The target is a Knr4/Smi1-like domain-containing protein: MDKDKVLDELKHIETSRAIKLPSAYKKFLSEEIQDKEVYEIKNKQGDSVYIFNYLDVVERNETYTIHDVEPDYFLIGQDGDLGYFICIKDSSDKIYSLDLGALGSLDMDEEAKDLYDLRA

The starting binder is a nanobody: QVQLQESGGGLVQAGGSLRLSCAASGSDFRVLWTGWYRQAPGKEREQVAGIFISGLTLYADSVKGRFTISRDNDTVYLQMNSLKPEDTAVYYCAAIFHSVNSPGPASIYWGQGTQVTVSS

This is the structural model for those sequences.
Amino acid sequence: MDKDKVLDELKHIETSRAIKLPSAYKKFLSEEIQDKEVYEIKNKQGDSVYIFNYLDVVERNETYTIHDVEPDYFLIGQDGDLGYFICIKDSSDKIYSLDLGALGSLDMDEEAKDLYDLRA
Amino acid sequence: QVQLQESGGGLVQAGGSLRLSCAASGSDFRVLWTGWYRQAPGKEREQVAGIFISGLTLYADSVKGRFTISRDNDTVYLQMNSLKPEDTAVYYCAAIFHSVNSPGPASIYWGQGTQVTVSS
Repeated sequence: MDKDKVLDELKHIETSRAIKLPSAYKKFLSEEIQDKEVYEIKNKQGDSVYIFNYLDVVERNETYTIHDVEPDYFLIGQDGDLGYFICIKDSSDKIYSLDLGALGSLDMDEEAKDLYDLRA
Repeated sequence: QVQLQESGGGLVQAGGSLRLSCAASGSDFRVLWTGWYRQAPGKEREQVAGIFISGLTLYADSVKGRFTISRDNDTVYLQMNSLKPEDTAVYYCAAIFHSVNSPGPASIYWGQGTQVTVSS
């Protein structure tokens, strides 16, 4: 898979959805994941967190209608019921989490400075 | 190994009601989200309603107030009231499972579809 192809597709996501994706997130997808169908990281607690590739991230945000229930956030991965998010309303690389059952009703929990920091 | 089976479609006059069912079967899985989609001839498939394992529900604007999604154990229902000819379509059940035996982010699985025809 071509790193530049992934970056072009992420740019398309940004323009089509009128959002700005954080730099560390784009770097991670283009360099670490590319088109891998399953990408697992271990967080510092030893939990398996699965990070969506550039295709799956679009599908999951559409399927869960994240833009309607959490318009300031973009879902980037999950560990079962626990969703992992970035904020699309600031320039922050921070990673957040929220139980998918609490969408629209609870505040996000801050997890890490960026995806590289989330990884143990 | 997980299978989705829709039922309850048929022919109904405008103003009538139908109740669709989606039964999930298989072993060692946990349903995270279930949704109903529809596709009319010559049109793209569209999401109609969705329900998270938590019970959070989502609806397309075109069906709000007329359709109700609900879940009883492993069966998800779509109650369709005040049906209109424009509701005519093949209705598909879709679900996102977390499988104990498969690592990675859950994929969407689709049923075979059930025809709903609303006569004027």

Numbering is sequential along each chain, without an antibody scheme. The target site combines helical residues (E59, R60, T63, Y64, V69), strand residues (Y50, Q78, D99) and loop residues (V38, F52, T65, G80, D81, L100, G101, L103).

In the binder's CDR1, R30 forms a salt bridge with target D81, and W33 lies against T63 and Y64. CDR2 meets target Y64, T65, G101 and L103, while CDR3 reaches Y50, F52, E59, R60, T63 and Y64. Framework Q47 hydrogen-bonds to the backbone of target T63. All structures and binding outcomes here are computed from models, not measured.

## Mutant 1: position 104

With G to L at position 104, in CDR3, the complex is predicted to be much less tight than that of the starting design, our first running best. The glycine only grazes target V38 and Y50, and with leucine no reliable binding arrangement emerges. The loop may lack room for a side chain, or need a backbone shape that glycine adopts most easily.

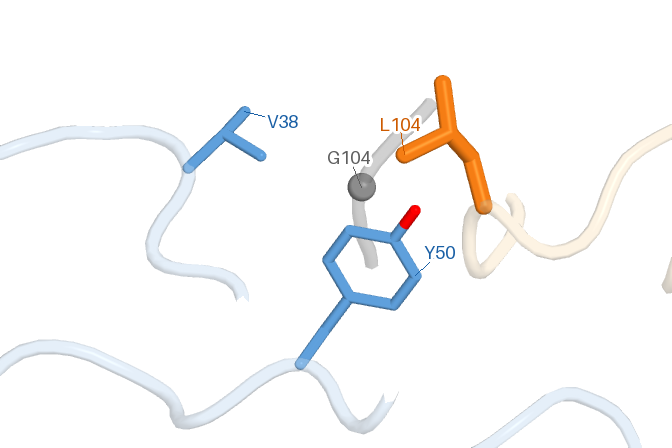
G to L at position 104 near target V38 and Y50, with the old residue gray, the new one orange and the target's residues blue. Only one of the repeated predictions is pictured each time, with dashes for its possible hydrogen bonds; the discussion ignores those that don't recur across predictions.

## Mutant 2: positions 33 and 58

This mutant combines W to L at position 33 and L to I at position 58, and its predicted binding trails the running best. Tryptophan rests against target T63 and Y64, whereas the smaller leucine only skims them. In CDR2, I58 keeps the contact with target T65 and adds D68. The binder shifts and Q47 loses its hydrogen bond. Losing the broad ring is a plausible cause, though neither change is isolated.

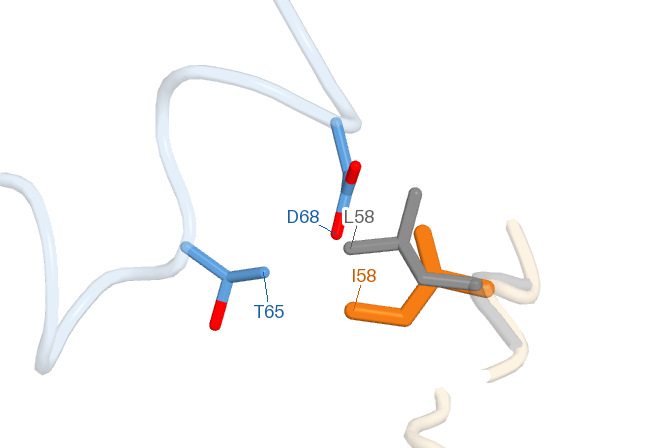
L to I at position 58 beside target T65 and D68, with the old binder laid onto the new pose.

## Mutant 3: positions 30 and 104

Given R to N at position 30 and G to K at position 104, the binder is expected to bind the target far less readily. No dependable pose is found. Neutral asparagine cannot reproduce the salt bridge to target D81, and lysine again replaces the CDR3 glycine with a long side chain. Either could be responsible.

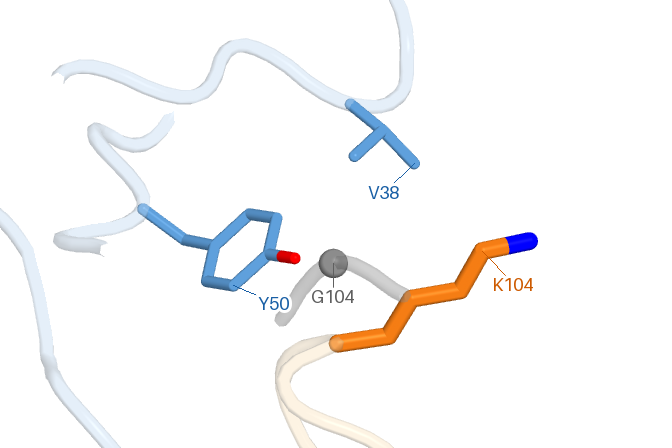
G to K at position 104, with target V38 and Y50.

## Mutant 4: positions 33 and 58

Introducing W to Q at position 33 and L to Y at position 58 sharply lowers predicted affinity, and the binder's placement becomes uncertain. Polar glutamine probably replaces the ring poorly against target T63 and Y64, while tyrosine may crowd T65.

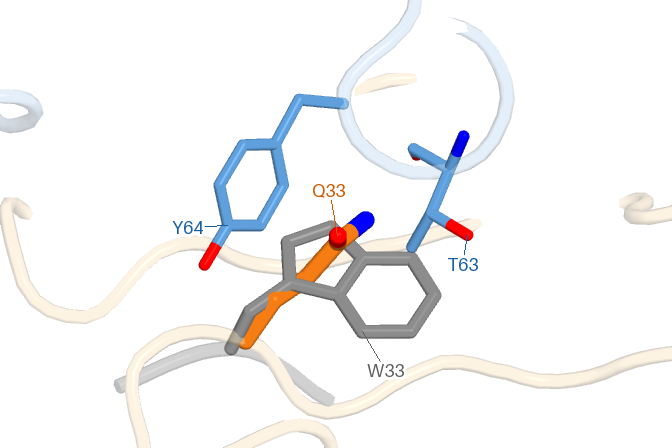
W to Q at position 33 by target T63 and Y64, with the mutant laid onto the earlier pose.

## Mutant 5: position 106

With A to G at position 106, the modelled complex is tighter than that of the running best. Both residues hydrogen-bond to target R60 through their backbone, so the methyl group is unnecessary for that bond. Neighboring P105 now adds its own backbone bond to R60 and touches target Q78, although binder S54 and L58 lose contacts with G101 and T65. Glycine may let CDR3 settle more closely around the arginine. This mutant becomes the running best.

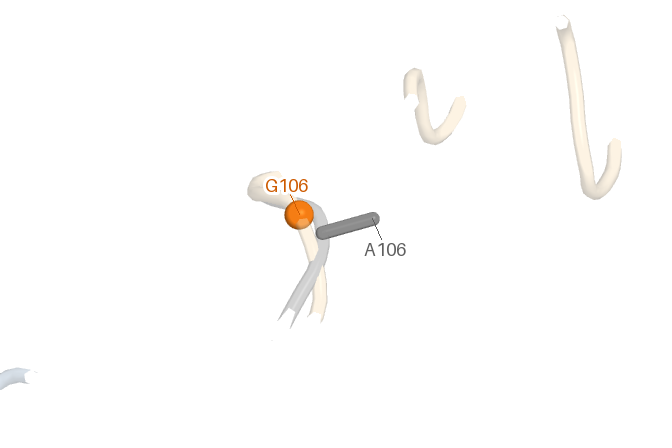
A to G at position 106, with no target residue close enough to be drawn.

## Mutant 6: positions 52 and 104

With F to Y at position 52 and G to L at position 104, computed binding falls far behind the running best. Binder F52 sits against target Y64, L100 and L103. Tyrosine trades L100 for V69 and hydrogen-bonds to T65 and the Y64 backbone, while L104 leans on target Y50. However, the binder moves, and both W33 and Q47 lose their hold on target T63. Since leucine at 104 already fares badly alone, we cannot judge the tyrosine.

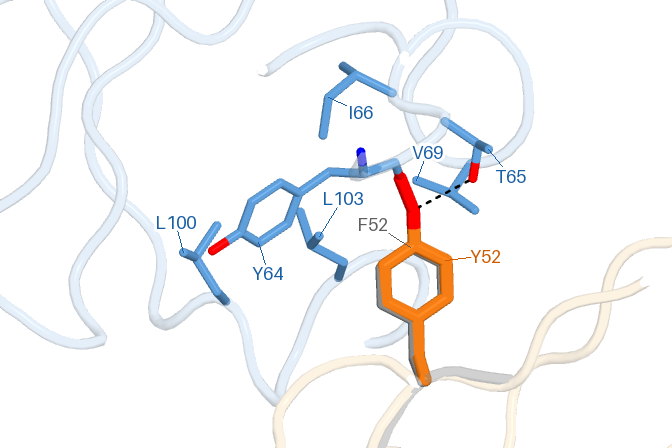
F to Y at position 52 among target Y64, T65, I66, V69, L100 and L103, with the old binder laid onto the new pose.

## Mutant 7: positions 56 and 98

Carrying L to G at position 56 and H to V at position 98, the binder is predicted to bind the target more readily. In CDR2, leucine contacts target G101 and L103, while glycine merely brushes G101. Neither residue at 98, in CDR3, makes a lasting target contact.

The gains appear in the framework: Y37 hydrogen-bonds to the backbone of target T63, and Q47 both touches and hydrogen-bonds to T65. A small adjustment in fit may explain this, but we cannot say which change produces it. Both join G106 in the new running best.

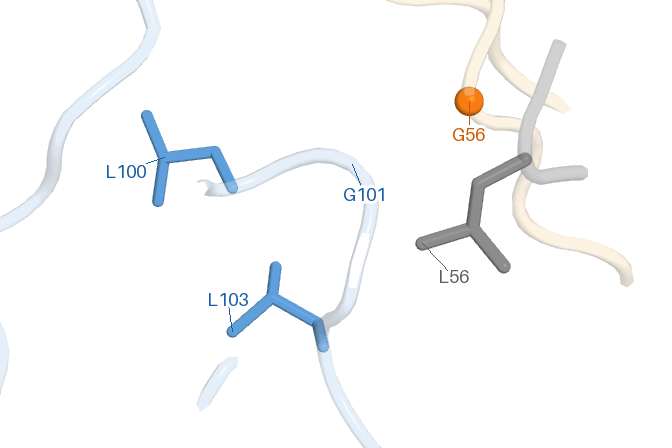
L to G at position 56, near target L100, G101 and L103.

## Mutant 8: position 33

Introducing W to M at position 33 greatly reduces predicted affinity and leaves no convincing pose. Methionine is hydrophobic, but narrow and flexible. This isolated change suggests that target T63 and Y64 need the broad, rigid surface that tryptophan offers.

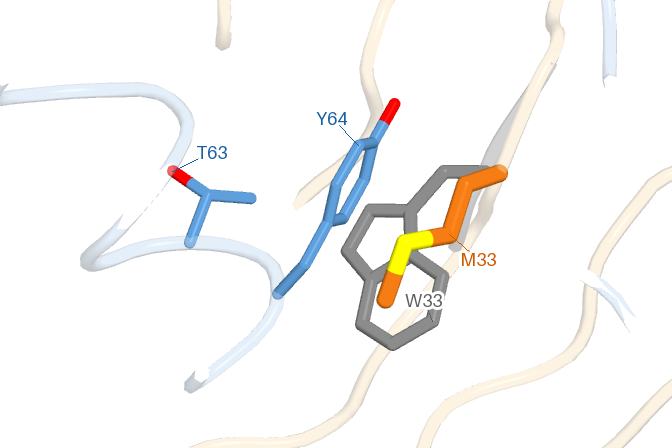
W to M at position 33 by target T63 and Y64, with the mutant laid onto the earlier pose.

## Mutant 9: positions 56 and 103

With G to S at position 56 and P to Q at position 103, the complex is expected to be much less tight than that of the running best. Both outgoing residues hardly meet the target, whereas S56 contacts target G101 and Q103 contacts Y50. Binder P105 exchanges target V38 for Q78. These contacts do not explain so large a drop, though removing a proline may loosen CDR3.

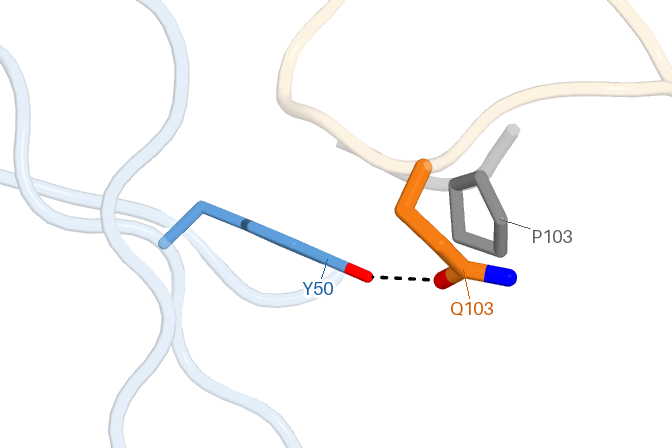
P to Q at position 103, beside target Y50.

## Mutant 10: positions 54 and 106

With S to N at position 54 and G to F at position 106, predicted binding lags far behind the running best, and no trustworthy complex is obtained. In the running best, S54 hydrogen-bonds to target D81 through both backbone and side chain, a geometry that the longer asparagine may disturb. Phenylalanine may also obstruct the approach of the CDR3 backbone to target R60. Their effects cannot be separated.

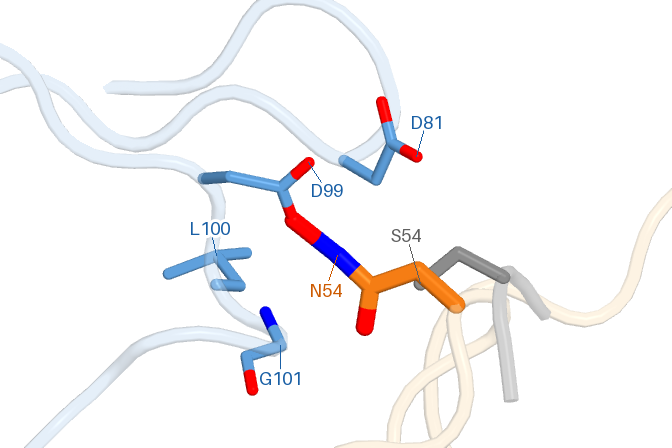
S to N at position 54, with target D81, D99, L100 and G101.

## Mutant 11: position 96

After I to S at position 96, the binder is predicted to engage the target far less readily. This CDR3 isoleucine fits against target R60 and Y64, but serine only just reaches Y64. The binder shifts, losing the bond from Q47 to target T63 and the contacts of L58 with L103 and P105 with V38. Nonpolar bulk here seems to brace the wider interface.

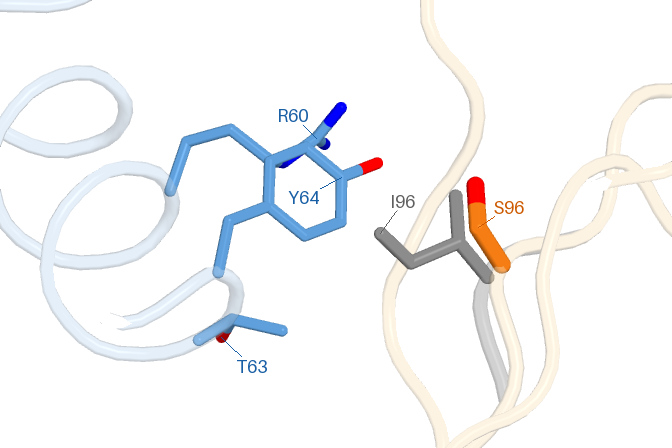
I to S at position 96, with target R60, T63 and Y64.

## Mutant 12: position 33

Introducing W to L at position 33, this time alone, steeply lowers computed affinity. The contacts with target T63 and Y64 give way to an unresolved pose. Mutant 2 retains a pose with this leucine, but in a different sequence background. Together with methionine, the result suggests that hydrophobicity alone cannot replace the ring.

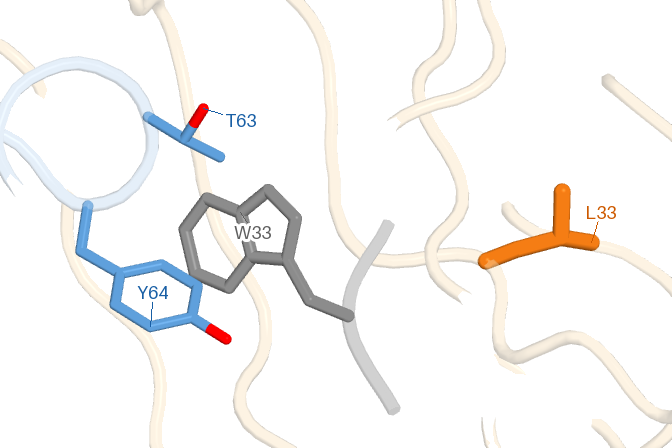
W to L at position 33 by target T63 and Y64, with the mutant laid onto the earlier pose.

## Mutant 13: positions 105 and 107

With P to G at position 105 and S to D at position 107, the modelled complex is far weaker than that of the running best and has no well-defined arrangement. P105 nestles against target V38, Y50 and F52 while its backbone bonds to R60. Glycine removes both that surface and the ring's rigidity. S107 only grazes target R60, and any attraction from aspartate fails to rescue the pair.

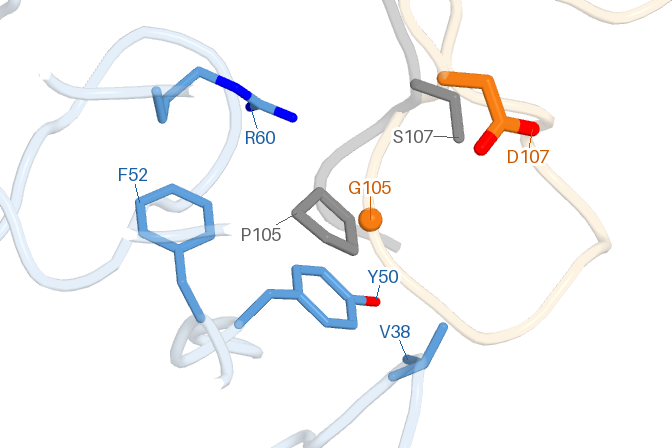
P to G at position 105 and S to D at position 107 near target V38, Y50, F52 and R60, with the mutant laid onto the earlier pose.

## Mutant 14: position 104

With G to A at position 104, expected binding falls well short of the running best, a large loss for one methyl group. A104 and binder P103 now press against target Y50, but P105 loses target V38, F52 and its bond to R60. As leucine and lysine also suggest, a side chain here probably distorts the loop that positions P105.

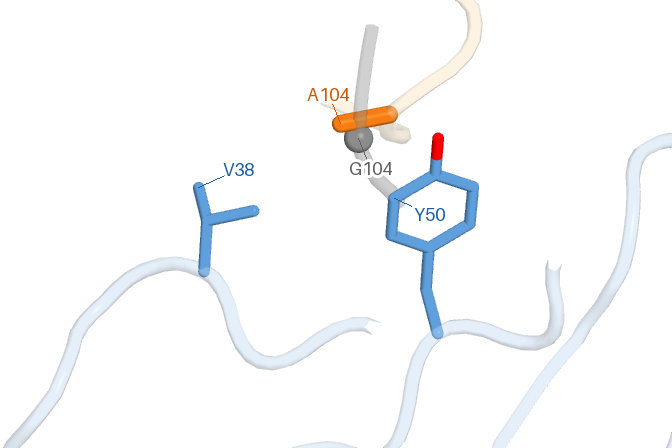
G to A at position 104, with target V38 and Y50.

## Mutant 15: positions 32 and 58

Bearing L to T at position 32 and L to T at position 58, the binder is predicted to bind less readily. L32 rests on target G80 and L58 on target L103, whereas the threonines only skim D81 and V69, respectively. Shorter, more polar side chains probably cover these spots less well, though each one's share is unknown.

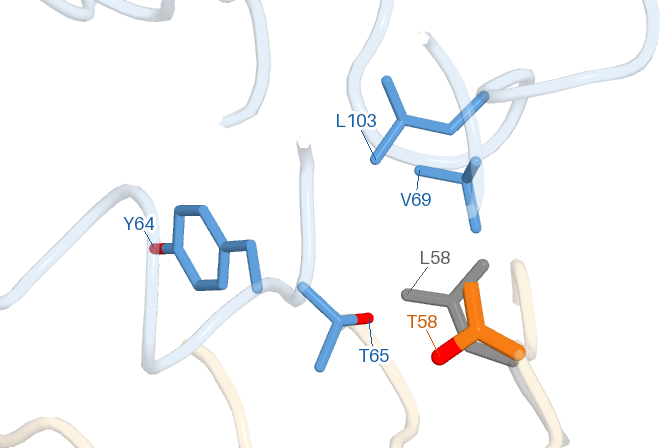
L to T at position 58, near target Y64, T65, V69 and L103.

## Mutant 16: positions 53 and 54

Introducing I to V at position 53 and S to F at position 54 lowers predicted affinity. Either residue at 53 makes only slight contact with target D81. F54 lies against D81 but loses the hydrogen bonding that serine provides. A nonpolar ring is a poor partner for a carboxylate, making it the likelier cause, although it is not tested alone.

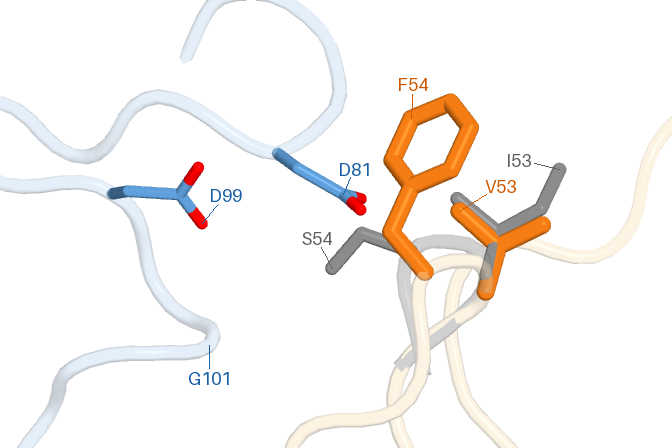
I to V at position 53 and S to F at position 54, with target D81, D99 and G101.

## What the target asks of a binder

The overall best is mutant 7: QVQLQESGGGLVQAGGSLRLSCAASGSDFRVLWTGWYRQAPGKEREQVAGIFISGGTLYADSVKGRFTISRDNDTVYLQMNSLKPEDTAVYYCAAIFVSVNSPGPGSIYWGQGTQVTVSS

It carries L to G at position 56, H to V at position 98 and A to G at position 106. Its modelled interface is confident, and its predicted binding far exceeds that of the start.

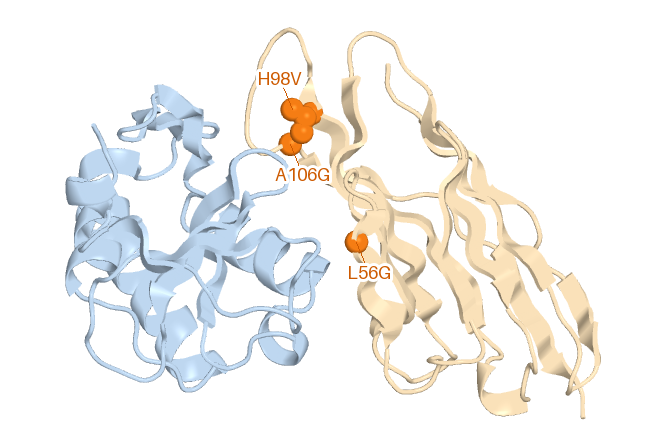
The whole final complex, with the target pale blue, the binder pale orange and the side chains that differ from the start as orange spheres.

The predictions favor a broad aromatic side chain at binder position 33 and a bulky nonpolar one at 96, covering target R60, T63 and Y64. Binder L32, F52, L58 and I108 extend this nonpolar surface, while framework Y37 and Q47 supply hydrogen bonds around target T63 and T65.

In CDR3, they favor glycines at 104 and 106 flanking P105, which meets target V38, Y50 and F52 while the loop's backbone bonds to R60. Target D81 appears to suit a small hydrogen-bond donor such as binder S54. The evidence for positions 32, 52, 54, 56, 58, 98 and 105 comes only from paired changes and is less certain.

The predictions argue against replacing W33, making position 96 small and polar, or adding any side chain at 104, where a new local contact can cost the neighboring ones.